Mutating an antibody Fv against a VOC family protein

The target is a VOC family protein from the Terrabacteria group: MTIVHGVVFDCADAAALAAFWKDALGWEYRTRRPEEGWVSLQPPGGPAAGFISFGAVPEGKVVKNRVHLDIRPSEGVAWEEERARLEALGATTLQHFEDAHDIMADPEGNEFCLLNPRWY

The starting design is an antibody Fv: VH: QVQLQQSGAEVKKPGESLKISCKGSGYSFTDNAIGWVRQMPGKGLEWMGIIYPDDSETRYSPSFQGQVTISADKSISTAYMQWSSLKASDTAMYYCARKERLLRPYYSINSNYAYDIWGQGTMVTVSS VL: DIQMTQSPSTLSASVGDRVTITCRASQSILKNLAWYQQKPGKAPKLLIYQASNLQSGVPSRFSGSESGTEFTLTISSLQPDDFATYYCQQYKRGPYTFGQGTKLEIK

The two are predicted to dock like this:
């Protein structure tokens, strides 16, 4: 049996991208080695596993990612309010499906979905 | 084969009631939505409203709110539009169309989220 | 409400011509734009969804593009079967409004 330890984003700027996701998720730094191109995040008060980490690589993004995060607003936060907050942090809205979710991109163009809480 | 089959043409007098139907087949009726579109003779397309058959959530264009009732019976994969008292100005072609509903939070190049399947239309004629 | 302004209202063209039809949204709709073809006495047919994606079974001479709030349907080489009325529709936010239509006529 294997355990999911976490998800790693290959990226251009580990410090900047980790800062975006830290503020988006309300998570904490686990490890910060930005000069080595490595930053890791953990949930607040967090478990020993389930990390999101950022590793600097020389390769750029060429095509749409085949893996993405699904995130949703916290309890009581309106969908439009959370979209605006993520945009203010540096996300971009790529597509909007009123009956489902937004497709958004982080500052390095990694796609993710902001789910409409009406349906989730 | 995915299809929407609408009920036949209607000739009515002002003040009469009417319920027209739109039956879906060849797909999951409750996983998708049904929109209604009016086309007055010689005119363009007008969006009237939409129903989500799974939970009967219904939304109307402001122009049609209170003028018609949209409903569905998911046990027979059928959506309805209903007038309690027809007017001569209700004379038009009425289409139902399937709107694909996103069932999963993915990018999908095969998911159109538009009205991809249309019924053949129901002509409603209201005259004295 | 989001208004869709479609132009031209009527377009005369010959078989083999390249034609374009334009639709402009009153506010951002991102890619939530569809194009439909309707022939007299028939239901509309979906041609293009999400601004630029070709619906299955639609000939490749049809294409869609967008720039900001302006959307274009292009037919690269007009065929006899293409003489019809064309509608755009936004589906970003209800009410899901249509453009006024463009009647494409034989010259």
């Amino acid at each position: 049996m294997t355990i999911v330890h976490g998800v790693v984003f290959d990226c251009a700027d580990a410090a900047a991208l980790a800062a975006f996701w830290k503020d988006a998720l309300g998570w904490e730094y686990r490890t910060r080695r930005p000069e080595e191109g490595w930053v890791s995040l953990q949930p607040p008060g967090g478990p020993a596993a389930g990390f999101i980490s950022f590793g600097a690589v020389p390769e750029g993004k060429v095509v749409k990612n085949r893996v993405h995060l699904d995130i949703r607003p916290s309890e009581g936060v309106a969908w439009e309010e959370e979209r605006a907050r993520l945009e203010a942090l540096g996300a971009t809205t790529l597509q909007h499906f009123e009956d489902a979710h937004d497709i958004m991109a982080d500052p390095e163009g990694n796609e993710f979905c902001l789910l409409n809480p009406r349906w989730y | 084969q995915v299809q929407l089959q609408q009920s036949g043409a209607e000739v009515k007098k002002p003040g009469e009631s009417l319920k027209i139907s739109c039956k879906g087949s060849g797909y999951s009726f409750t996983d998708n939505a049904i929109g209604w579109v009016r086309q007055m003779p010689g005119k363009g397309l007008e969006w009237m409203g939409i129903i989500y058959p799974d939970d009967s959530e219904t939304r109307y264009s402001p122009s049609f709110q209170g003028q018609v009732t949209i409903s569905a019976d998911k046990s027979i994969s059928t959506a309805y539009m209903q007038w309690s008292s027809l007017k001569a100005s209700d004379t038009a072609m009425y289409y139902c169309a399937r709107k694909e509903r996103l069932l999963r939070p993915y990018y999908s190049i095969n998911s159109n989220y538009a009205y991809d399947i249309w019924g053949q239309g129901t002509m409603v004629t209201v005259s004295s | 409400d989001i208004q869709m302004t479609q132009s031209p209202s009527t377009l005369s063209a010959s078989v083999g011509d390249r034609v374009t039809i334009t639709c402009r949204a009153s506010q951002s709709i991102l890619k939530n734009l569809a194009w439909y073809q309707q022939k007299p006495g028939k239901a509309p047919k979906l041609l293009i969804y999400q601004a630029s994606n070709l619906q299955s079974g639609v000939p490749s001479r049809f294409s869609g593009s967008e720039s900001g709030t302006e959307f274009t349907l292009t037919i690269s080489s007009l065929q006899p079967d293409d003489f019809a009325t064309y509608y755009c529709q936004q589906y970003k936010r209800g009410p899901y409004t249509f453009g006024q239509g463009t009647k494409l006529e034989i010259k």

Every structure and binding outcome here is a computed prediction, with no assay behind it. Heavy chain (HC) and light chain (LC) residues are numbered sequentially along each chain. The starting design has no dependable pose on the target, so its contacts cannot be assigned. It serves as the first reference, the best design so far, against which a trial is judged.

Trial 1. HC Tyr52 and Asp55, in CDR-H2, both change to Met. Incorporating these mutations is predicted to reduce affinity, so they are dropped. Flexible, nonpolar chains replace a ring and a charge, but without a reliable pose the cause is unclear.

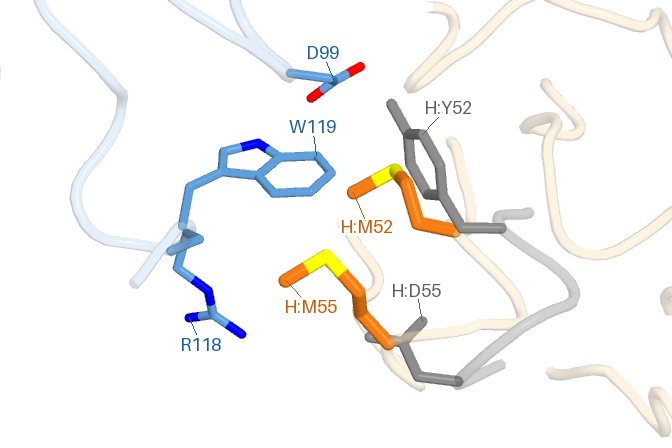
HC Tyr52 to Met and Asp55 to Met near target Asp99, Arg118 and Trp119, with old side chains gray, new ones orange and target residues blue. Throughout, dashed lines are the polar contacts of just the one model drawn; the text goes by what most predictions agree on, which may be fewer bonds.

Trial 2. HC Asp55 to Asn and Glu57 to Asp in CDR-H2 accompany Tyr106 to Pro and Tyr107 to Phe in CDR-H3. Engineered into the reference, these mutations roughly preserve predicted binding. The pose remains uncertain and the reference stays.

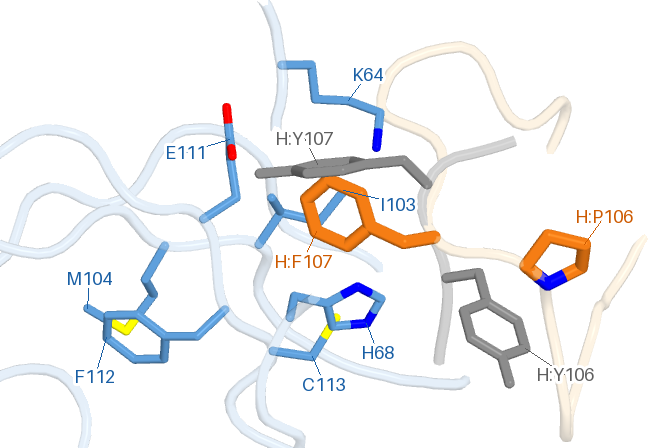
HC Tyr106 to Pro and Tyr107 to Phe near target Lys64, His68, Ile103 and Cys113.

Trial 3. The mutations are HC Tyr52 to Asn, Pro105 to Leu and Tyr107 to Trp, plus LC Tyr96 to His. This form is expected to grip the target about as tightly as the reference. No clear pose emerges, and none is kept.

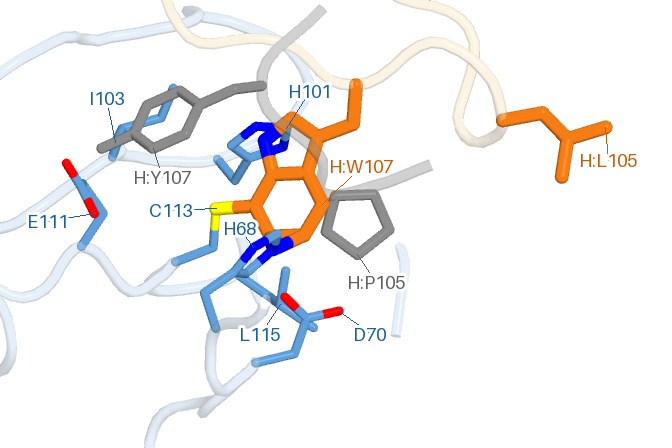
HC Pro105 to Leu and Tyr107 to Trp near target His68, Asp70, His101 and Ile103.

Trial 4. HC Arg104 to Ser removes a long, positive side chain from CDR-H3. The sequence containing it binds with much the same computed tightness. Its placement is still unresolved, and the reference stands.

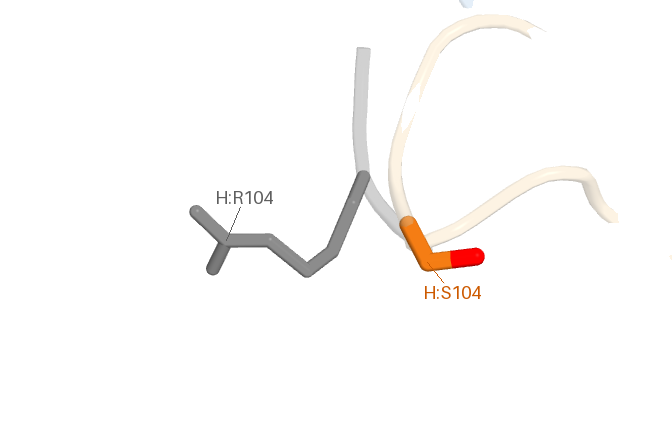
HC Arg104 to Ser, with no target residue close enough to draw.

Trial 5. HC Arg59 to His in CDR-H2 is paired with LC Tyr96 to Val in CDR-L3. Our model estimates that the pair diminishes binding, and it is discarded. There are no trustworthy contacts to explain why.

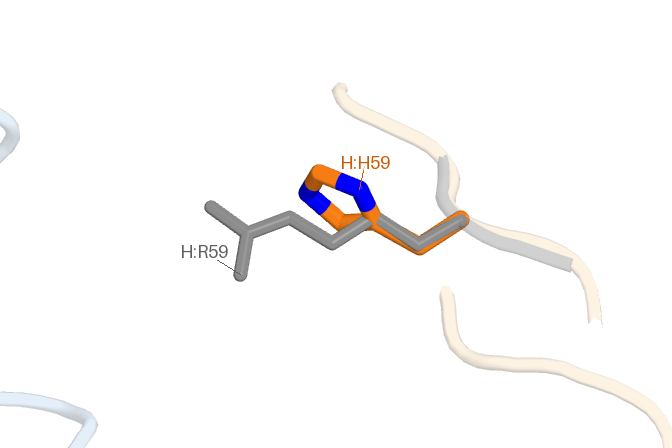
HC Arg59 to His, with the old binder laid onto the new pose and no target residue in range.

Trial 6. HC Ala33 to Phe and Ile109 to Leu join LC Lys92 to Tyr and Gly94 to Arg, all at positions without assignable contacts. Incorporating them is predicted to boost affinity greatly, making this the reference.

A defined pose now appears. HC Phe33, in CDR-H1, lies against target Asp99 and Trp119. HC Leu109 meets target Leu94 and Ile103 and forms a backbone hydrogen bond with Gln95. LC Tyr92 rests on target His96, while LC Arg94 makes salt bridges to target Glu98 and Asp99 and a backbone hydrogen bond with Glu98. Nonpolar packing and matched charges probably both help, though no single mutation can be credited.

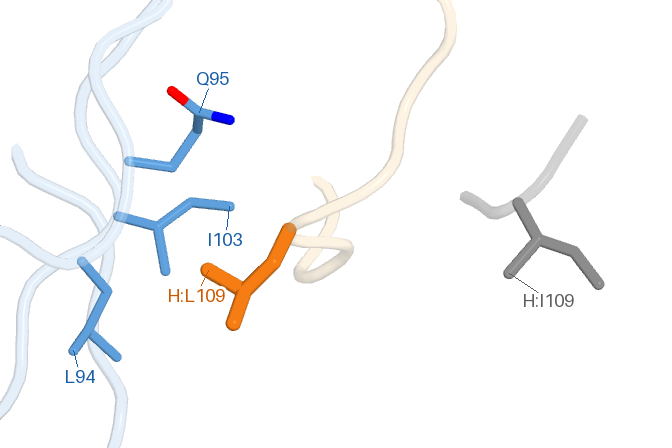
HC Ile109 to Leu beside target Leu94, Gln95 and Ile103, with the old binder laid onto the new pose.

Trial 7. The HC mutations are Glu57 to Asp, Tyr107 to Phe, Ser108 to Asp and Ser111 to Ala. Glu57 pairs with target Arg118, and Tyr107 lies against target Lys64, Ile103 and Glu111. Ser108 grazes target Phe97 and Ile103, and Ser111 contacts Phe97. Engineered into the reference, the set leaves predicted binding about level and is not kept.

HC Asp57 retains the salt bridge, and Phe107 additionally reaches target His68 and Cys113. HC positions 108 and 111 keep their contacts, but LC Arg94 loses its backbone hydrogen bond. Small gains and losses may cancel.

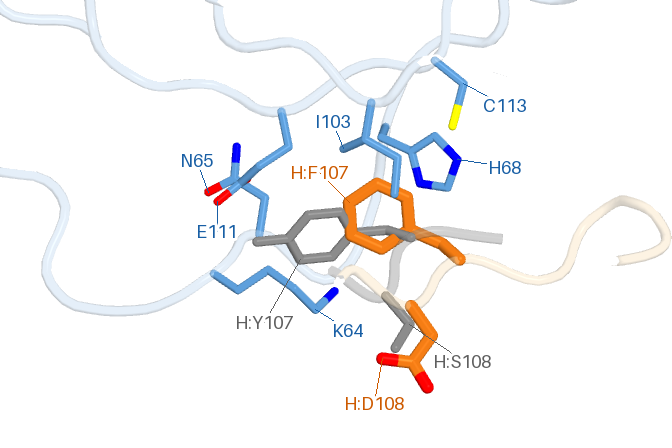
HC Tyr107 to Phe and Ser108 to Asp near target Lys64, His68, Ile103 and Cys113.

Trial 8. HC Ser108 to Val and Ser111 to Ile put branched, nonpolar groups where the serines approach target Phe97. This form is predicted to grip less tightly and is set aside. HC Ile111 still meets Phe97, but Val108 has no stable contact, and HC Leu109 loses its hold on target Leu94, Gln95 and Ile103. The added bulk may displace the loop.

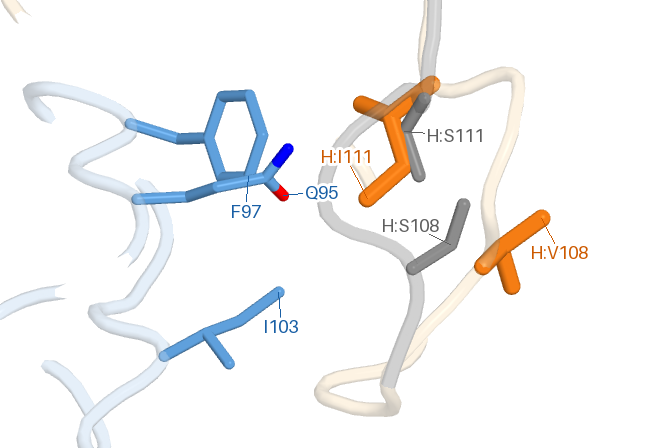
HC Ser108 to Val and Ser111 to Ile near target Gln95, Phe97 and Ile103.

Trial 9. HC Tyr107 to Ser removes the ring lying against target Lys64, Ile103 and Glu111, while HC Ser108 to Asp alters a marginal contact. The sequence containing both is computed to bind more tightly and becomes the reference.

HC Ser107 hydrogen-bonds to target Lys64 and touches His68, while Asp108 stays peripheral. Backbone hydrogen bonds appear between HC Pro105 and target His68, and between HC Tyr106 and target His101. Asp108 also featured in the neutral trial 7, hinting that the smaller residue at 107 lets the loop settle closer.

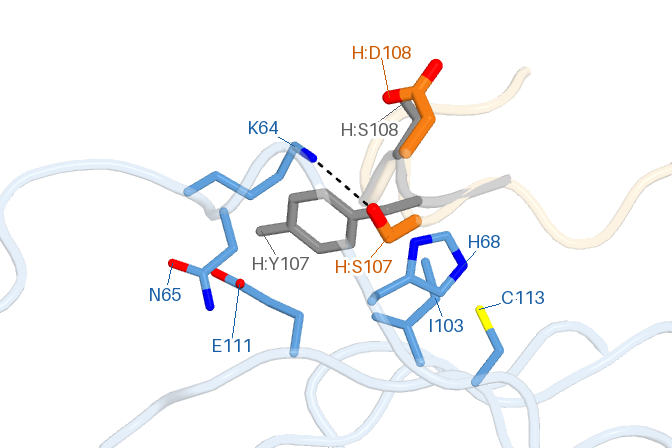
HC Tyr107 to Ser and Ser108 to Asp near target Lys64, Asn65, His68 and Ile103.

Trial 10. HC Phe33 to Leu and Ser107 to Phe are combined with LC Arg94 to Leu and Tyr96 to Arg. The old residues respectively contact target Asp99 and Trp119; Lys64 and His68; Glu98 and Asp99; and Glu98. Our model estimates that binding diminishes sharply, so the reference stays.

HC Leu33 and Phe107 find no steady partner, and HC Pro105, Tyr106 and Tyr113 lose hydrogen bonds. LC Leu94 cannot form salt bridges. HC Arg59 also nears the like-charged target Arg118. New bonds from LC Arg96 to target Glu98 and HC Tyr52 to target Asp99 apparently cannot compensate. Since Phe107 was tolerated in trial 7, its ring alone is an unlikely explanation.

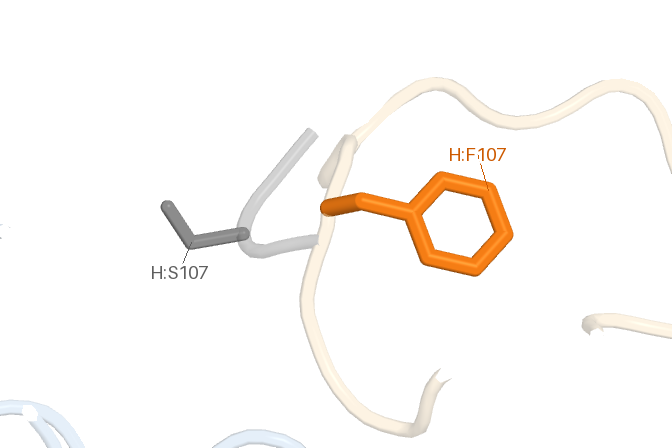
HC Ser107 to Phe, with the old binder laid onto the new pose and no target residue in range.

Trial 11. HC Arg104, which brushes target His101, changes to Phe, and HC Tyr106, linked to His101 by a backbone hydrogen bond, changes to Thr. Incorporating both is predicted to boost affinity, and they are carried forward. Their own contacts are unchanged, but HC Ser107 gains a hydrogen bond to target His68. A subtle adjustment of the loop may be responsible.

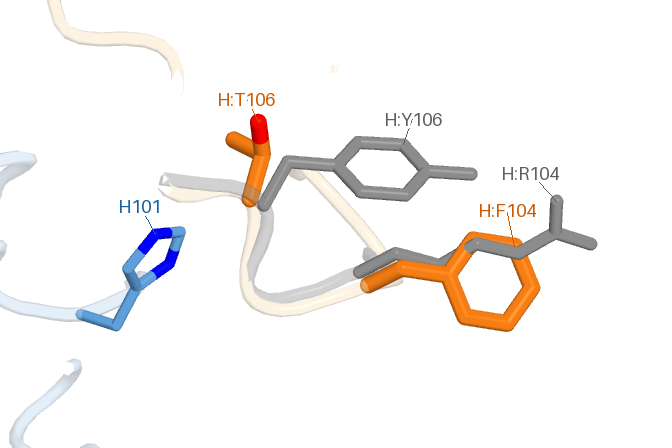
HC Arg104 to Phe and Tyr106 to Thr beside target His101.

Trial 12. The mutations are HC Pro105 to Ile and Tyr113 to Glu. Besides bonding to target His68, Pro105 nestles against Asp70, His101, Cys113 and Leu115. HC Tyr113 covers target Phe97, Glu98 and Ala100 and hydrogen-bonds to the Glu98 backbone. Engineered into the reference, the pair greatly loosens predicted binding and is dropped.

HC Ile105 keeps the packing and reaches target Tyr120, but HC positions 105 and 107 both lose their bonds to target His68. HC Glu113 retains only Phe97 and brings negative charge near target Asp99. Repulsion and lost hydrogen bonds probably outweigh the contacts gained by HC Phe33 and Tyr52.

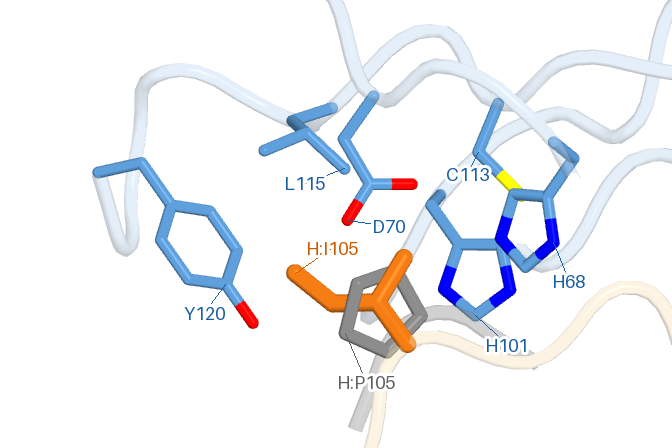
HC Pro105 to Ile among target His68, Asp70, His101, Cys113, Leu115 and Tyr120.

Trial 13. HC Leu103, which skims target Tyr120, changes to Phe, and LC Arg94, the partner of target Glu98 and Asp99, changes to His. This form is expected to grip about as tightly, and the reference stands. HC Phe103 stays marginal, and HC Tyr113 slips off target Ala100. LC His94 keeps the packing and backbone bond with Glu98 and hydrogen-bonds to Asp99, suggesting that a polar donor can stand in for the salt bridges.

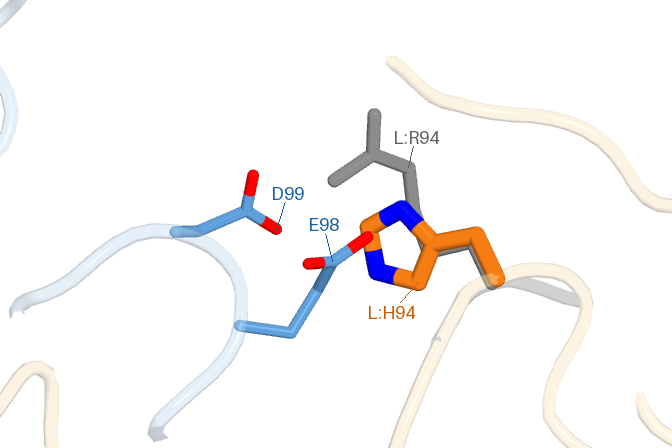
LC Arg94 to His beside target Glu98 and Asp99.

Trial 14. The HC mutations are Glu57 to Gln, Arg101 to Lys, Leu109 to Phe and Tyr113 to Phe. The old residues respectively engage target Arg118; Trp119; Leu94, Gln95 and Ile103; and Phe97, Glu98 and Ala100. The sequence containing them is computed to bind more loosely and is not kept.

HC Gln57 trades a salt bridge for a hydrogen bond, and Lys101 only grazes target Trp119. HC Phe113, lacking a hydroxyl, loses the Glu98 bond and touches only Phe97. These losses seem to exceed the gains from HC Phe109 reaching target Lys64 and from added HC Phe33 and Tyr52 contacts.

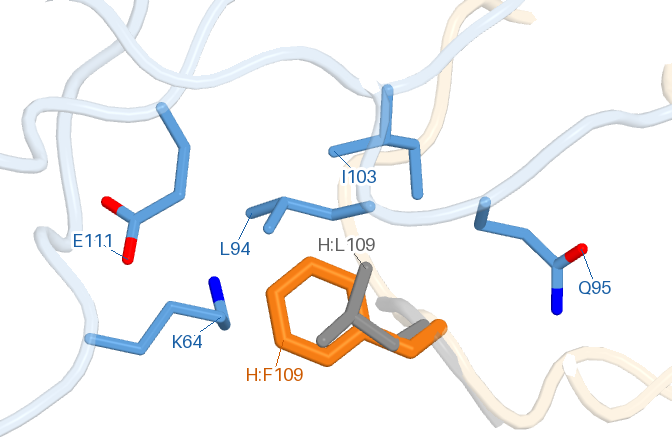
HC Leu109 to Phe near target Lys64, Leu94, Gln95 and Ile103.

Trial 15. HC Ser111 to Ala removes a hydroxyl from a residue lying against target Phe97. Our model estimates that this boosts binding, and it is kept. HC Ala111 maintains that contact, while HC Tyr113 loses touch with target Ala100, so the contacts do not explain the gain. A small nonpolar group may suit the ring better, although the benefit did not show amid the other mutations of trial 7.

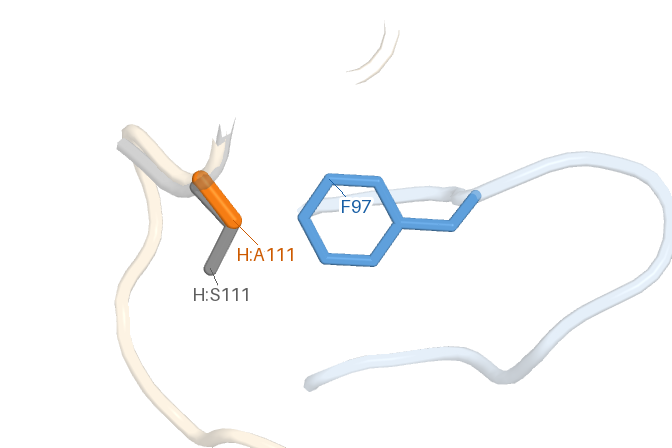
HC Ser111 to Ala against target Phe97.

The best design combines trials 6, 9, 11 and 15. It has a confidently modelled interface and is predicted to bind far better than the start: VH: QVQLQQSGAEVKKPGESLKISCKGSGYSFTDNFIGWVRQMPGKGLEWMGIIYPDDSETRYSPSFQGQVTISADKSISTAYMQWSSLKASDTAMYYCARKERLLFPTSDLNANYAYDIWGQGTMVTVSS VL: DIQMTQSPSTLSASVGDRVTITCRASQSILKNLAWYQQKPGKAPKLLIYQASNLQSGVPSRFSGSESGTEFTLTISSLQPDDFATYYCQQYYRRPYTFGQGTKLEIK

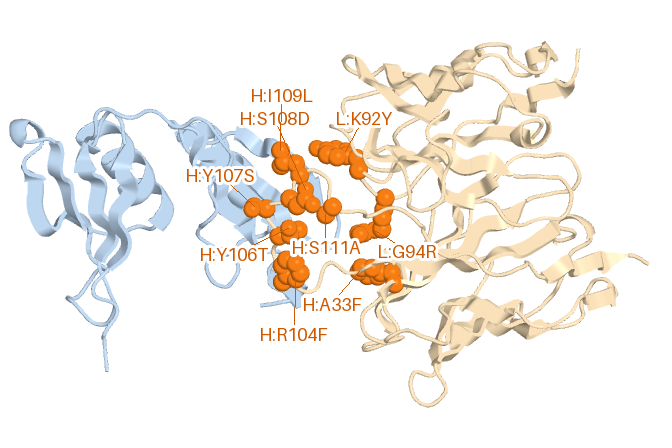
The final complex, with the target pale blue, the binder pale orange and side chains that differ from the start as orange spheres.

The predictions favor a binder that follows the target from Leu94 to Ile103. Its nonpolar side chains suit HC Leu102, Leu109 and a small Ala111, with HC Tyr113 supplying both a ring and a hydroxyl. Target Gln95 takes hydrogen bonds from LC Asn32 and Gln50, and His96 takes the ring of LC Tyr92. The acidic Glu98 and Asp99 favor donors such as Arg or His at LC 94 and Tyr at LC 96.

Around target Lys64, His68 and His101, the predictions favor compact HC Pro105, Thr106 and Ser107, which support side-chain and backbone hydrogen bonds. Target Trp119 is covered by HC Phe33, Tyr52 and Arg101, and target Arg118 is matched by the acidic HC Asp55 and Glu57.

Judging from mutations tested in combination, it seems best to avoid branched bulk at HC 108 and 111, a purely nonpolar residue at LC 94, and loss of the tyrosine at HC 113, especially to an acid near target Asp99.